Q: The target is a BLUF domain-containing protein from Flavobacteriaceae: MRYAICYVSTASYFIEPSEVVEILDHTEVRNNEFGVKGLLVYSDGNFFEVLEGEEQMIRELFETIKNDPIHNNIIPIFEKYVVKELFKDASDENGFISQNTQFQKIRIENFKECIKDLDSGTRNVVNSILAQFGKNSPVGKDESPGTKSEDPGHSFLY

The starting design is a 63-residue minibinder: MITREELLERLEERLGNPEYQEKFKKFEKKNEKFKLEIKMAVAKAQGNTEEYEEVKKKLRKLQ

Predicted structure:
């Protein structure tokens, strides 16, 4: 039985943009190792995350997340069994993404389509949160200086 | 390449730094209303009247 949890939380610290990238990468690697599909977005001190997978795994991961010192004020948006996969576009190897890339934007749009079957109240909450995060641009969208120093532009393809 | 433990230690030390304390205070102020609005909307969607009214009171106090 597939299970999904969607939540928003507040960062416990002021986090520099380059440090946000490190946090998102650590989370992405961990969640993919557990076979968790979903996404994680950060904007202006807030995390938004959706986790989908095997029920026991998702419930246990969420307990770990709730005890993570990186954030606080965790507000569950929904925690439910899902009839249709929320992340059908995800592969087993890239099931969870957290970076601000074109792939993340496409996954968010597909996710918005998949949640149309949720009750209107929950759907409206999710869409409002995503709209707010879009206004504040995820890491790397309109930011130039930090990307030059930490990411010298991928020059080696392999 | 910083480990998660090293990063958390750095962030924890940052709580004692006045420059970062001021930056964090601005975050908290900006986001407090947003978080209460989310809590209120979730409570409404779930039919949780007690939580809805409690959060509504907190929002009024921010004004």
């Amino acid at each position: 039985m597939r299970y999904a949890i969607c939540y928003v939380s507040t960062a416990s610290y002021f986090i520099e943009p380059s440090e946000v990238v490190e946090i998102l990468d650590h989370t992405e690697v961990r969640n993919n190792e557990f076979g968790v599909k979903g996404l994680l977005v950060y904007s202006d001190g807030n995390f938004f995350e959706v986790l989908e997978g095997e029920e026991q795994m998702i419930r246990e991961l969420f307990e770990t997340i709730k005890n993570d010192p990186i954030h606080n004020n965790i507000i569950p948006i929904f925690e439910k069994y899902v009839v249709k996969e929320l992340f059908k576009d995800a592969s087993d190897e890239n099931g969870f993404i957290s970076q601000n890339t074109q792939f993340q934007k496409i996954r968010i749009e597909n996710f918005k389509e998949c949640i149309k079957d949720l009750d209107s109240g929950t759907r409206n909450v999710v869409n409002s949160i995503l709209a707010q995060f879009g206004k504040n641009s995820p890491v790397g969208k309109d930011e130039s200086p930090g990307t030059k120093s930490e990411d010298p532009g991928h020059s080696f393809l392999y | 390449m910083i480990t998660r433990e090293e990063l958390l230690e750095r962030l924890e030390e940052r709580l004692g730094n006045p420059e970062y304390q001021e930056k964090f205070k601005k975050f908290e102020k900006k986001n407090e209303k947003f978080k209460l609005e989310i809590k209120m909307a979730v409570a409404k969607a779930q039919g949780n009247t007690e939580e809805y009214e409690e959060v509504k009171k907190k929002l009024r106090k921010l004004q």

Where do they meet?

A: The binder's first helix lies against target Y13, E19, I23, H26 and P69. Its second runs from target F14, past the D44–N46 turn, to a hydrophobic patch around I75 and I129. All structures and outcomes here are computed and would need confirming by experiment.

Q: The first trial makes two binder swaps, N31F and A41V. True or false: this variant binds less tightly than the start.

A: True, it is predicted to bind far less tightly. Binder N31 gives up its hydrogen bond to target N46, leaving a phenyl ring against D44 and N46, while V41 presses more closely on target V125. Bulk may suit that polar turn poorly, but either swap could be responsible.

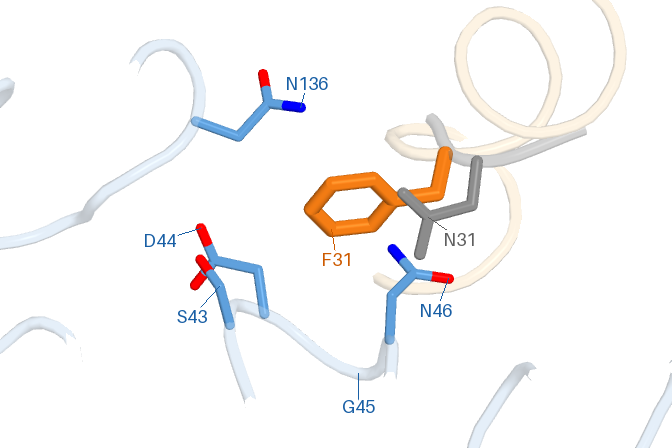
N31F near target D44, G45 and N46, with the old side chain gray, the new one orange and target residues blue. These views use one predicted model apiece and draw its polar contacts as dashes; a bond that most other predictions lack is treated as absent in the text.

Q: Report the expected outcome of L7A relative to the current lead, still the starting design.

A: Likely much impaired. Leucine in the first helix rests against target E19 and I23, whereas alanine only grazes Y13. Binder E12 also loses its hold on target Y13, suggesting that the leucine helps seat the whole helix.

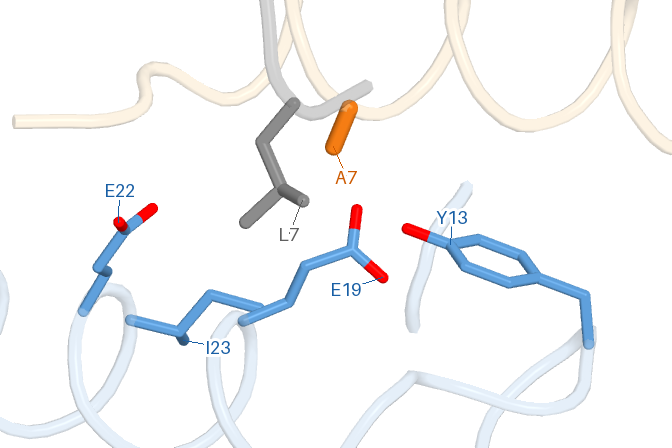
L7A with target Y13, E19, E22 and I23.

Q: Does L15D leave binding better or worse?

A: Neither; predicted binding is about equal, so the lead stays. Aspartate lies against target Y13 as leucine does, so this end of the first helix seems not to require a hydrophobic side chain.

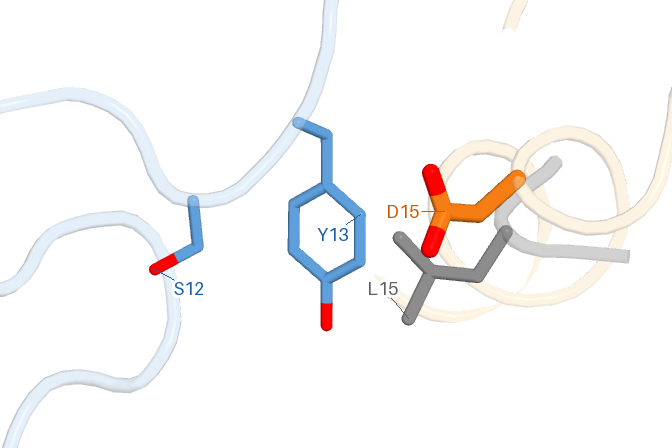
L15D beside target S12 and Y13.

Q: True or false: E12R with I38V weakens binding.

A: False; computed binding is roughly equal, and neither swap is kept. Arginine still touches target Y13 but loses glutamate's hydrogen bond to it. Valine, in the second helix, reaches target V8, I75 and I129 just as isoleucine does.

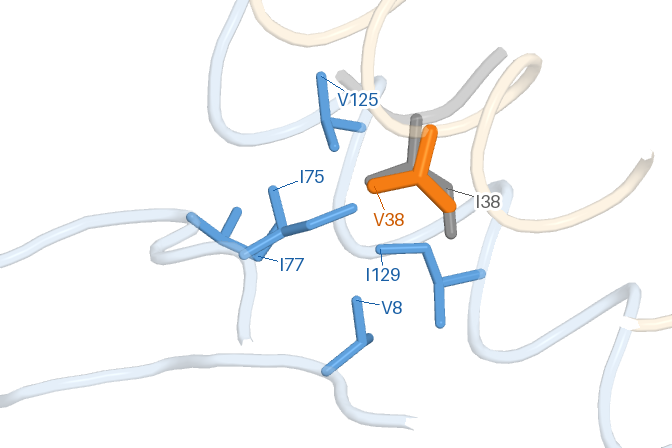
I38V among target V8, I75 and I129.

Q: What is expected of I38V alone?

A: Likely comparable to the current lead, which stands. Valine loses touch with target V8 here but stays against I75 and I129. The patch apparently accepts either branched hydrophobic residue.

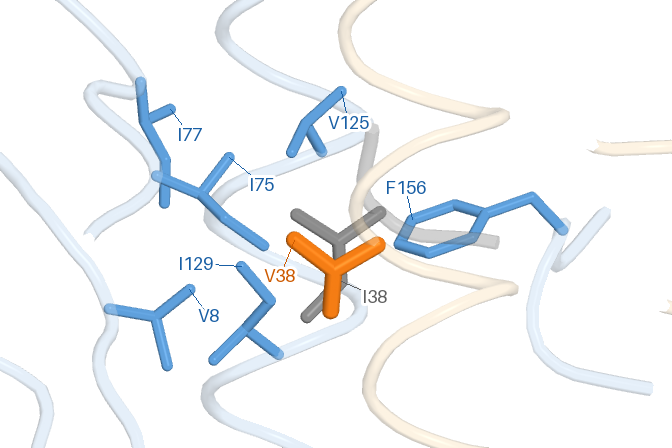
I38V with target V8, I75, I77 and I129.

Q: Tell me whether Y20W makes binding better or worse.

A: Worse, by prediction. Both rings, early in the second helix, lie against target F14 and E16, but only tyrosine hydrogen-bonds to E16. Its hydroxyl probably offers something a larger ring cannot replace.

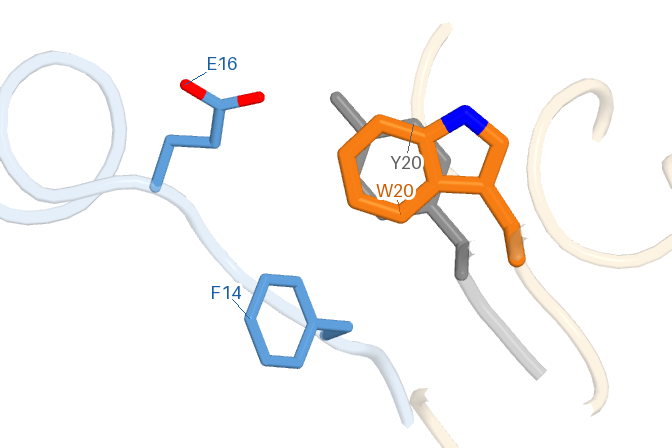
Y20W beside target F14 and E16.

Q: True or false: the F27Q variant binds less tightly.

A: False; it is predicted to bind more tightly and becomes the current lead. Glutamine, midway along the second helix, keeps phenylalanine's contact with target D44 and G45 but leaves F14. Binder K23 also gains a salt bridge to target E16. An amide plausibly suits the acidic turn better than a nonpolar ring.

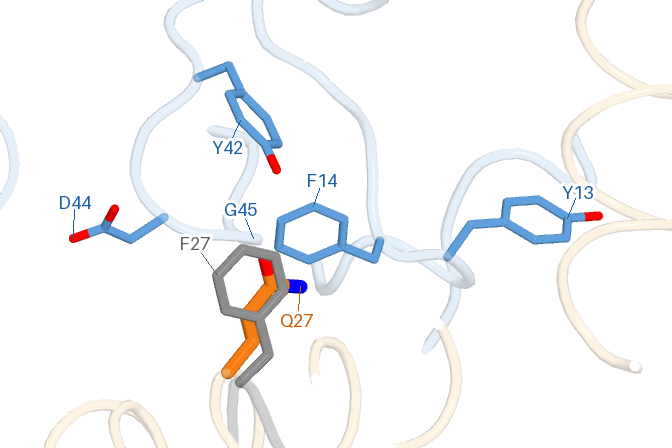
F27Q with target F14, Y42, D44 and G45.

Q: Report the expected effect of I2P on that lead.

A: Likely comparable, so it is not adopted. In the binder's opening loop, proline preserves the backbone hydrogen bond to target H26 and adds contact with E22. A backbone interaction may care little about the side chain.

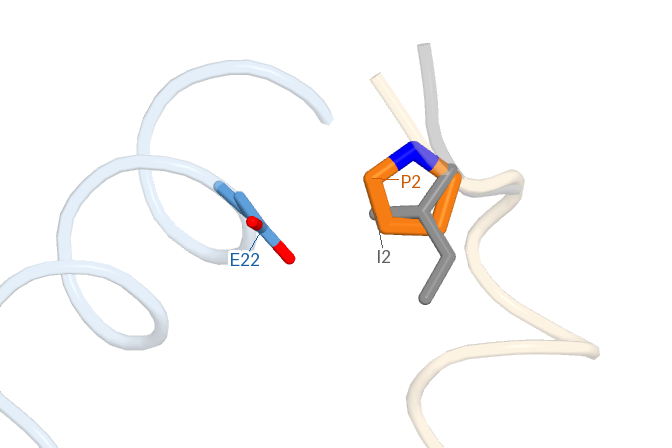
I2P beside target E22.

Q: Is R14Q better or worse?

A: Worse in the model. Glutamine on the first helix retains arginine's hydrogen bond to the backbone of target F14 and touches Y13, but the salt bridge to E19 disappears. The missing positive charge is the likely cost.

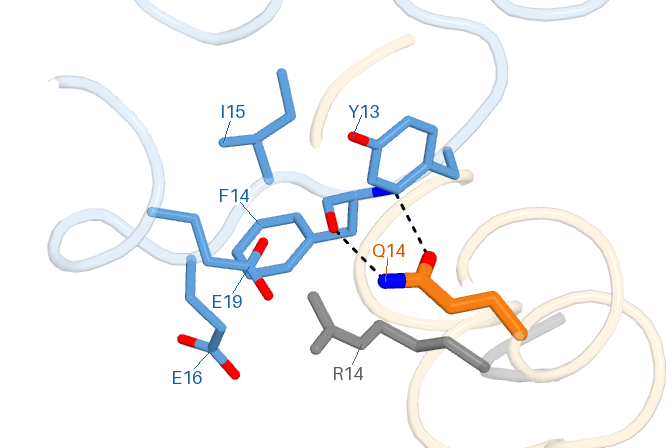
R14Q near target Y13, F14 and E19.

Q: True or false: L7A weakens binding in the lead carrying Q27.

A: True, predicted binding is weaker. Alanine sits against target P69 and I70 instead of E19 and I23, and binder R4 loses its salt bridge to target D68. The helix appears to settle differently without leucine.

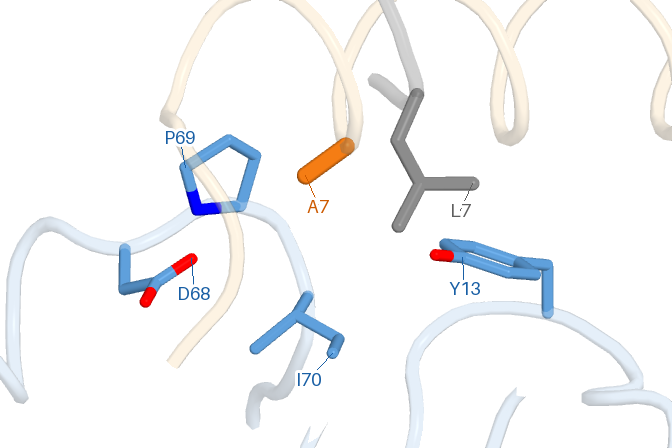
L7A near target P69 and I70, with the old binder laid onto the new pose.

Q: What outcome is expected for L7Y with Y20D?

A: Likely much impaired. Binder Y7 leaves target E19 and I23 for Y13, P69 and I70, hydrogen-bonding to the backbone of the latter pair. Binder D20 loses the ring contact with target F14 and puts a negative charge near E16. Repulsion and a displaced helix are both plausible causes, and this trial cannot separate them.

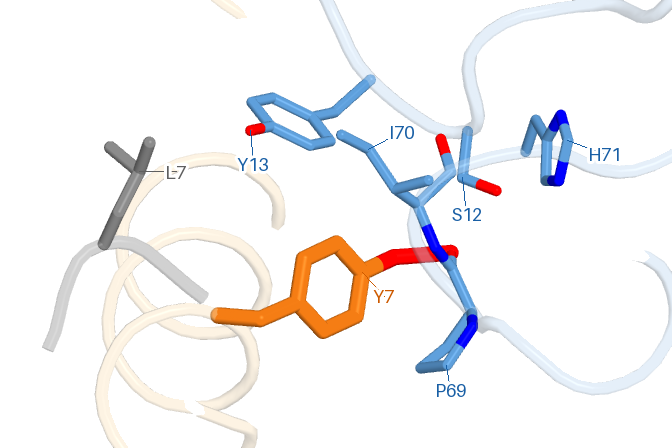
L7Y near target Y13, P69 and I70, with the old binder laid onto the new pose.

Q: Tell me whether R14H helps or hurts.

A: It is predicted to hurt. Histidine touches target Y13 and hydrogen-bonds to E19, but loses both the salt bridge and the bond to F14's backbone. Like glutamine, it is shorter than arginine and mostly neutral, which suggests that reach and charge matter here.

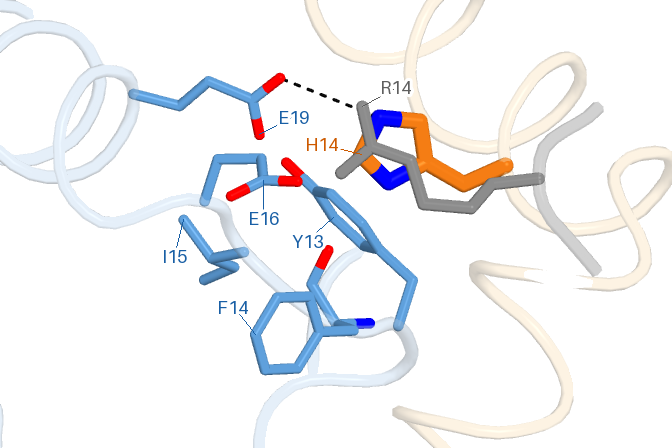
R14H near target Y13, F14 and E19.

Q: True or false: M1G with K35S binds less tightly than the current lead.

A: False; computed binding is tighter, and both swaps carry forward. Binder position 1 only brushes target E22 either way. In the second helix, this lead's K35 merely skims target T10, N46 and I75, whereas serine hydrogen-bonds to T10. Binder Q27 also gains a bond to the backbone of target Y13. The contacts point toward serine, but neither swap is tested alone.

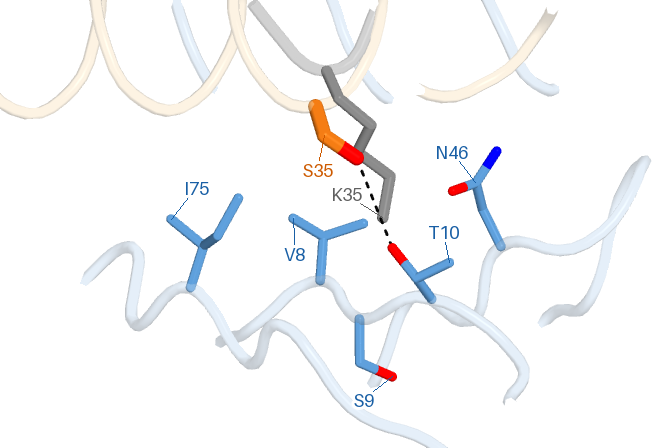
K35S with target T10, N46 and I75.

Q: Report the expected outcome of adding N31S.

A: Likely improved, making this the current lead. Serine gives up asparagine's hydrogen bonds to target N46 and the D44 backbone, and nestles against G45. Binder Q27 now touches target F14 and hydrogen-bonds to Y42. A small residue may let the helix fit the turn more closely, consistent with the setback in the variant containing N31F.

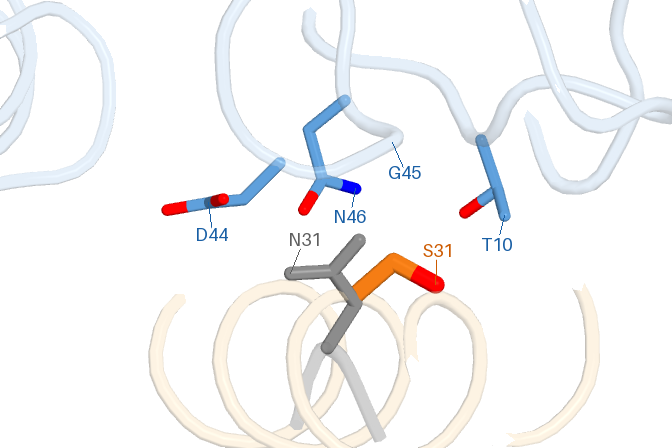
N31S beside target D44, G45 and N46.

Q: Do L7A and R14Q together leave binding better or worse?

A: Far worse, according to the prediction. The binder shifts on the target. Position 7 trades target E19, I23 and H26 for Y13 and I70, and position 14 loses its salt bridge to target E19. Each swap is unfavorable alone in earlier leads, and the changes around positions 27 to 35 do not rescue the pair.

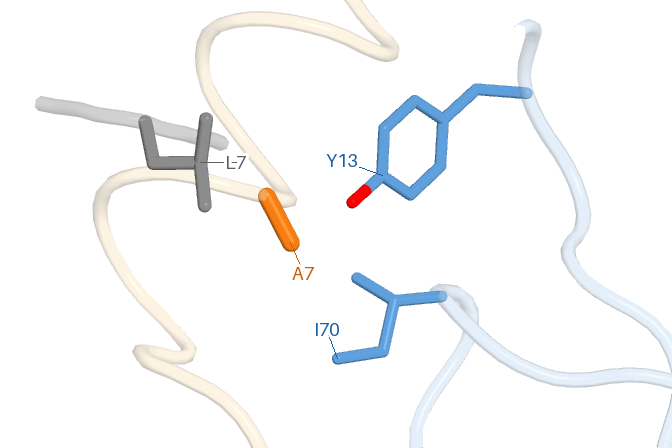
L7A near target Y13 and I70, with the old binder laid onto the new pose.

Q: True or false: K30Q loosens binding.

A: False; modelled binding is roughly equal, and the lead is unchanged. Lysine on the second helix leans on target D44, while glutamine hardly reaches it. That contact seems to contribute little.

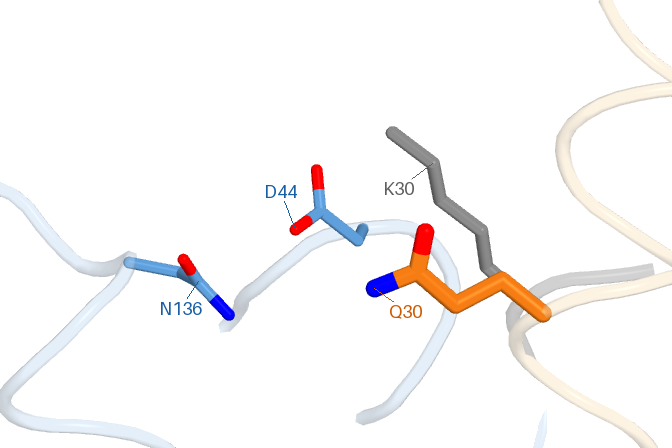
K30Q near target D44 and N136.

Q: And the expected result of K30R?

A: Likely comparable, so lysine stays. Arginine keeps the contact with target D44 and adds a salt bridge. The contacts alone do not explain why that brings no gain.

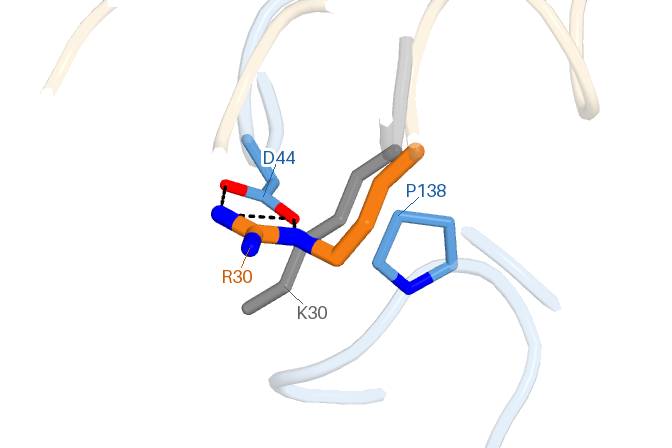
K30R near target D44 and P138.

Q: Which design comes out best overall?

A: The one carrying M1G, F27Q, N31S and K35S, which is predicted to bind far better than the start, with a confidently modelled interface: GITREELLERLEERLGNPEYQEKFKKQEKKSEKFSLEIKMAVAKAQGNTEEYEEVKKKLRKLQ

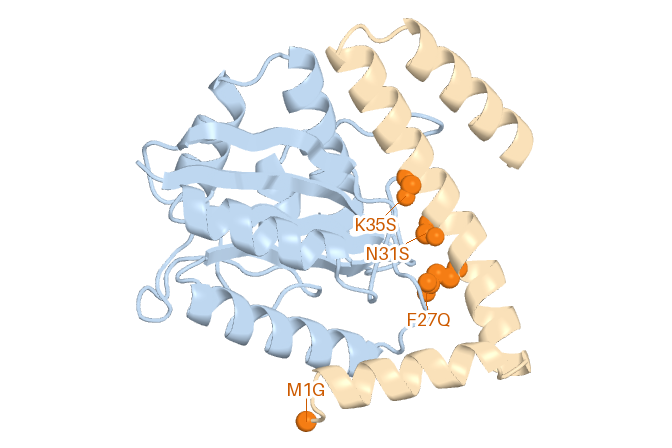
The whole final complex, with the target pale blue, the binder pale orange and side chains that differ from the start as orange spheres.

Q: What does this target want from a binder?

A: On the first helix, the predictions favor leucine at binder position 7, against target E19, I23 and H26, and arginine at 14, linking target E19 and the F14 backbone. On the second, they favor tyrosine at 20 for target F14 and E16, then polar residues along the target's D44–N46 turn and T10: glutamine at 27, serine at 31 and probably serine at 35. Binder F34 and I38 cover the hydrophobic patch, though F34 is never varied. Binder positions 2, 12, 15, 30 and 38 tolerate the swaps tried.

The predictions argue against shrinking binder L7, neutralizing R14 or replacing Y20 with tryptophan. Bulk at binder positions 7 and 31 and an acid at 20 also look risky, though that evidence comes only from paired swaps.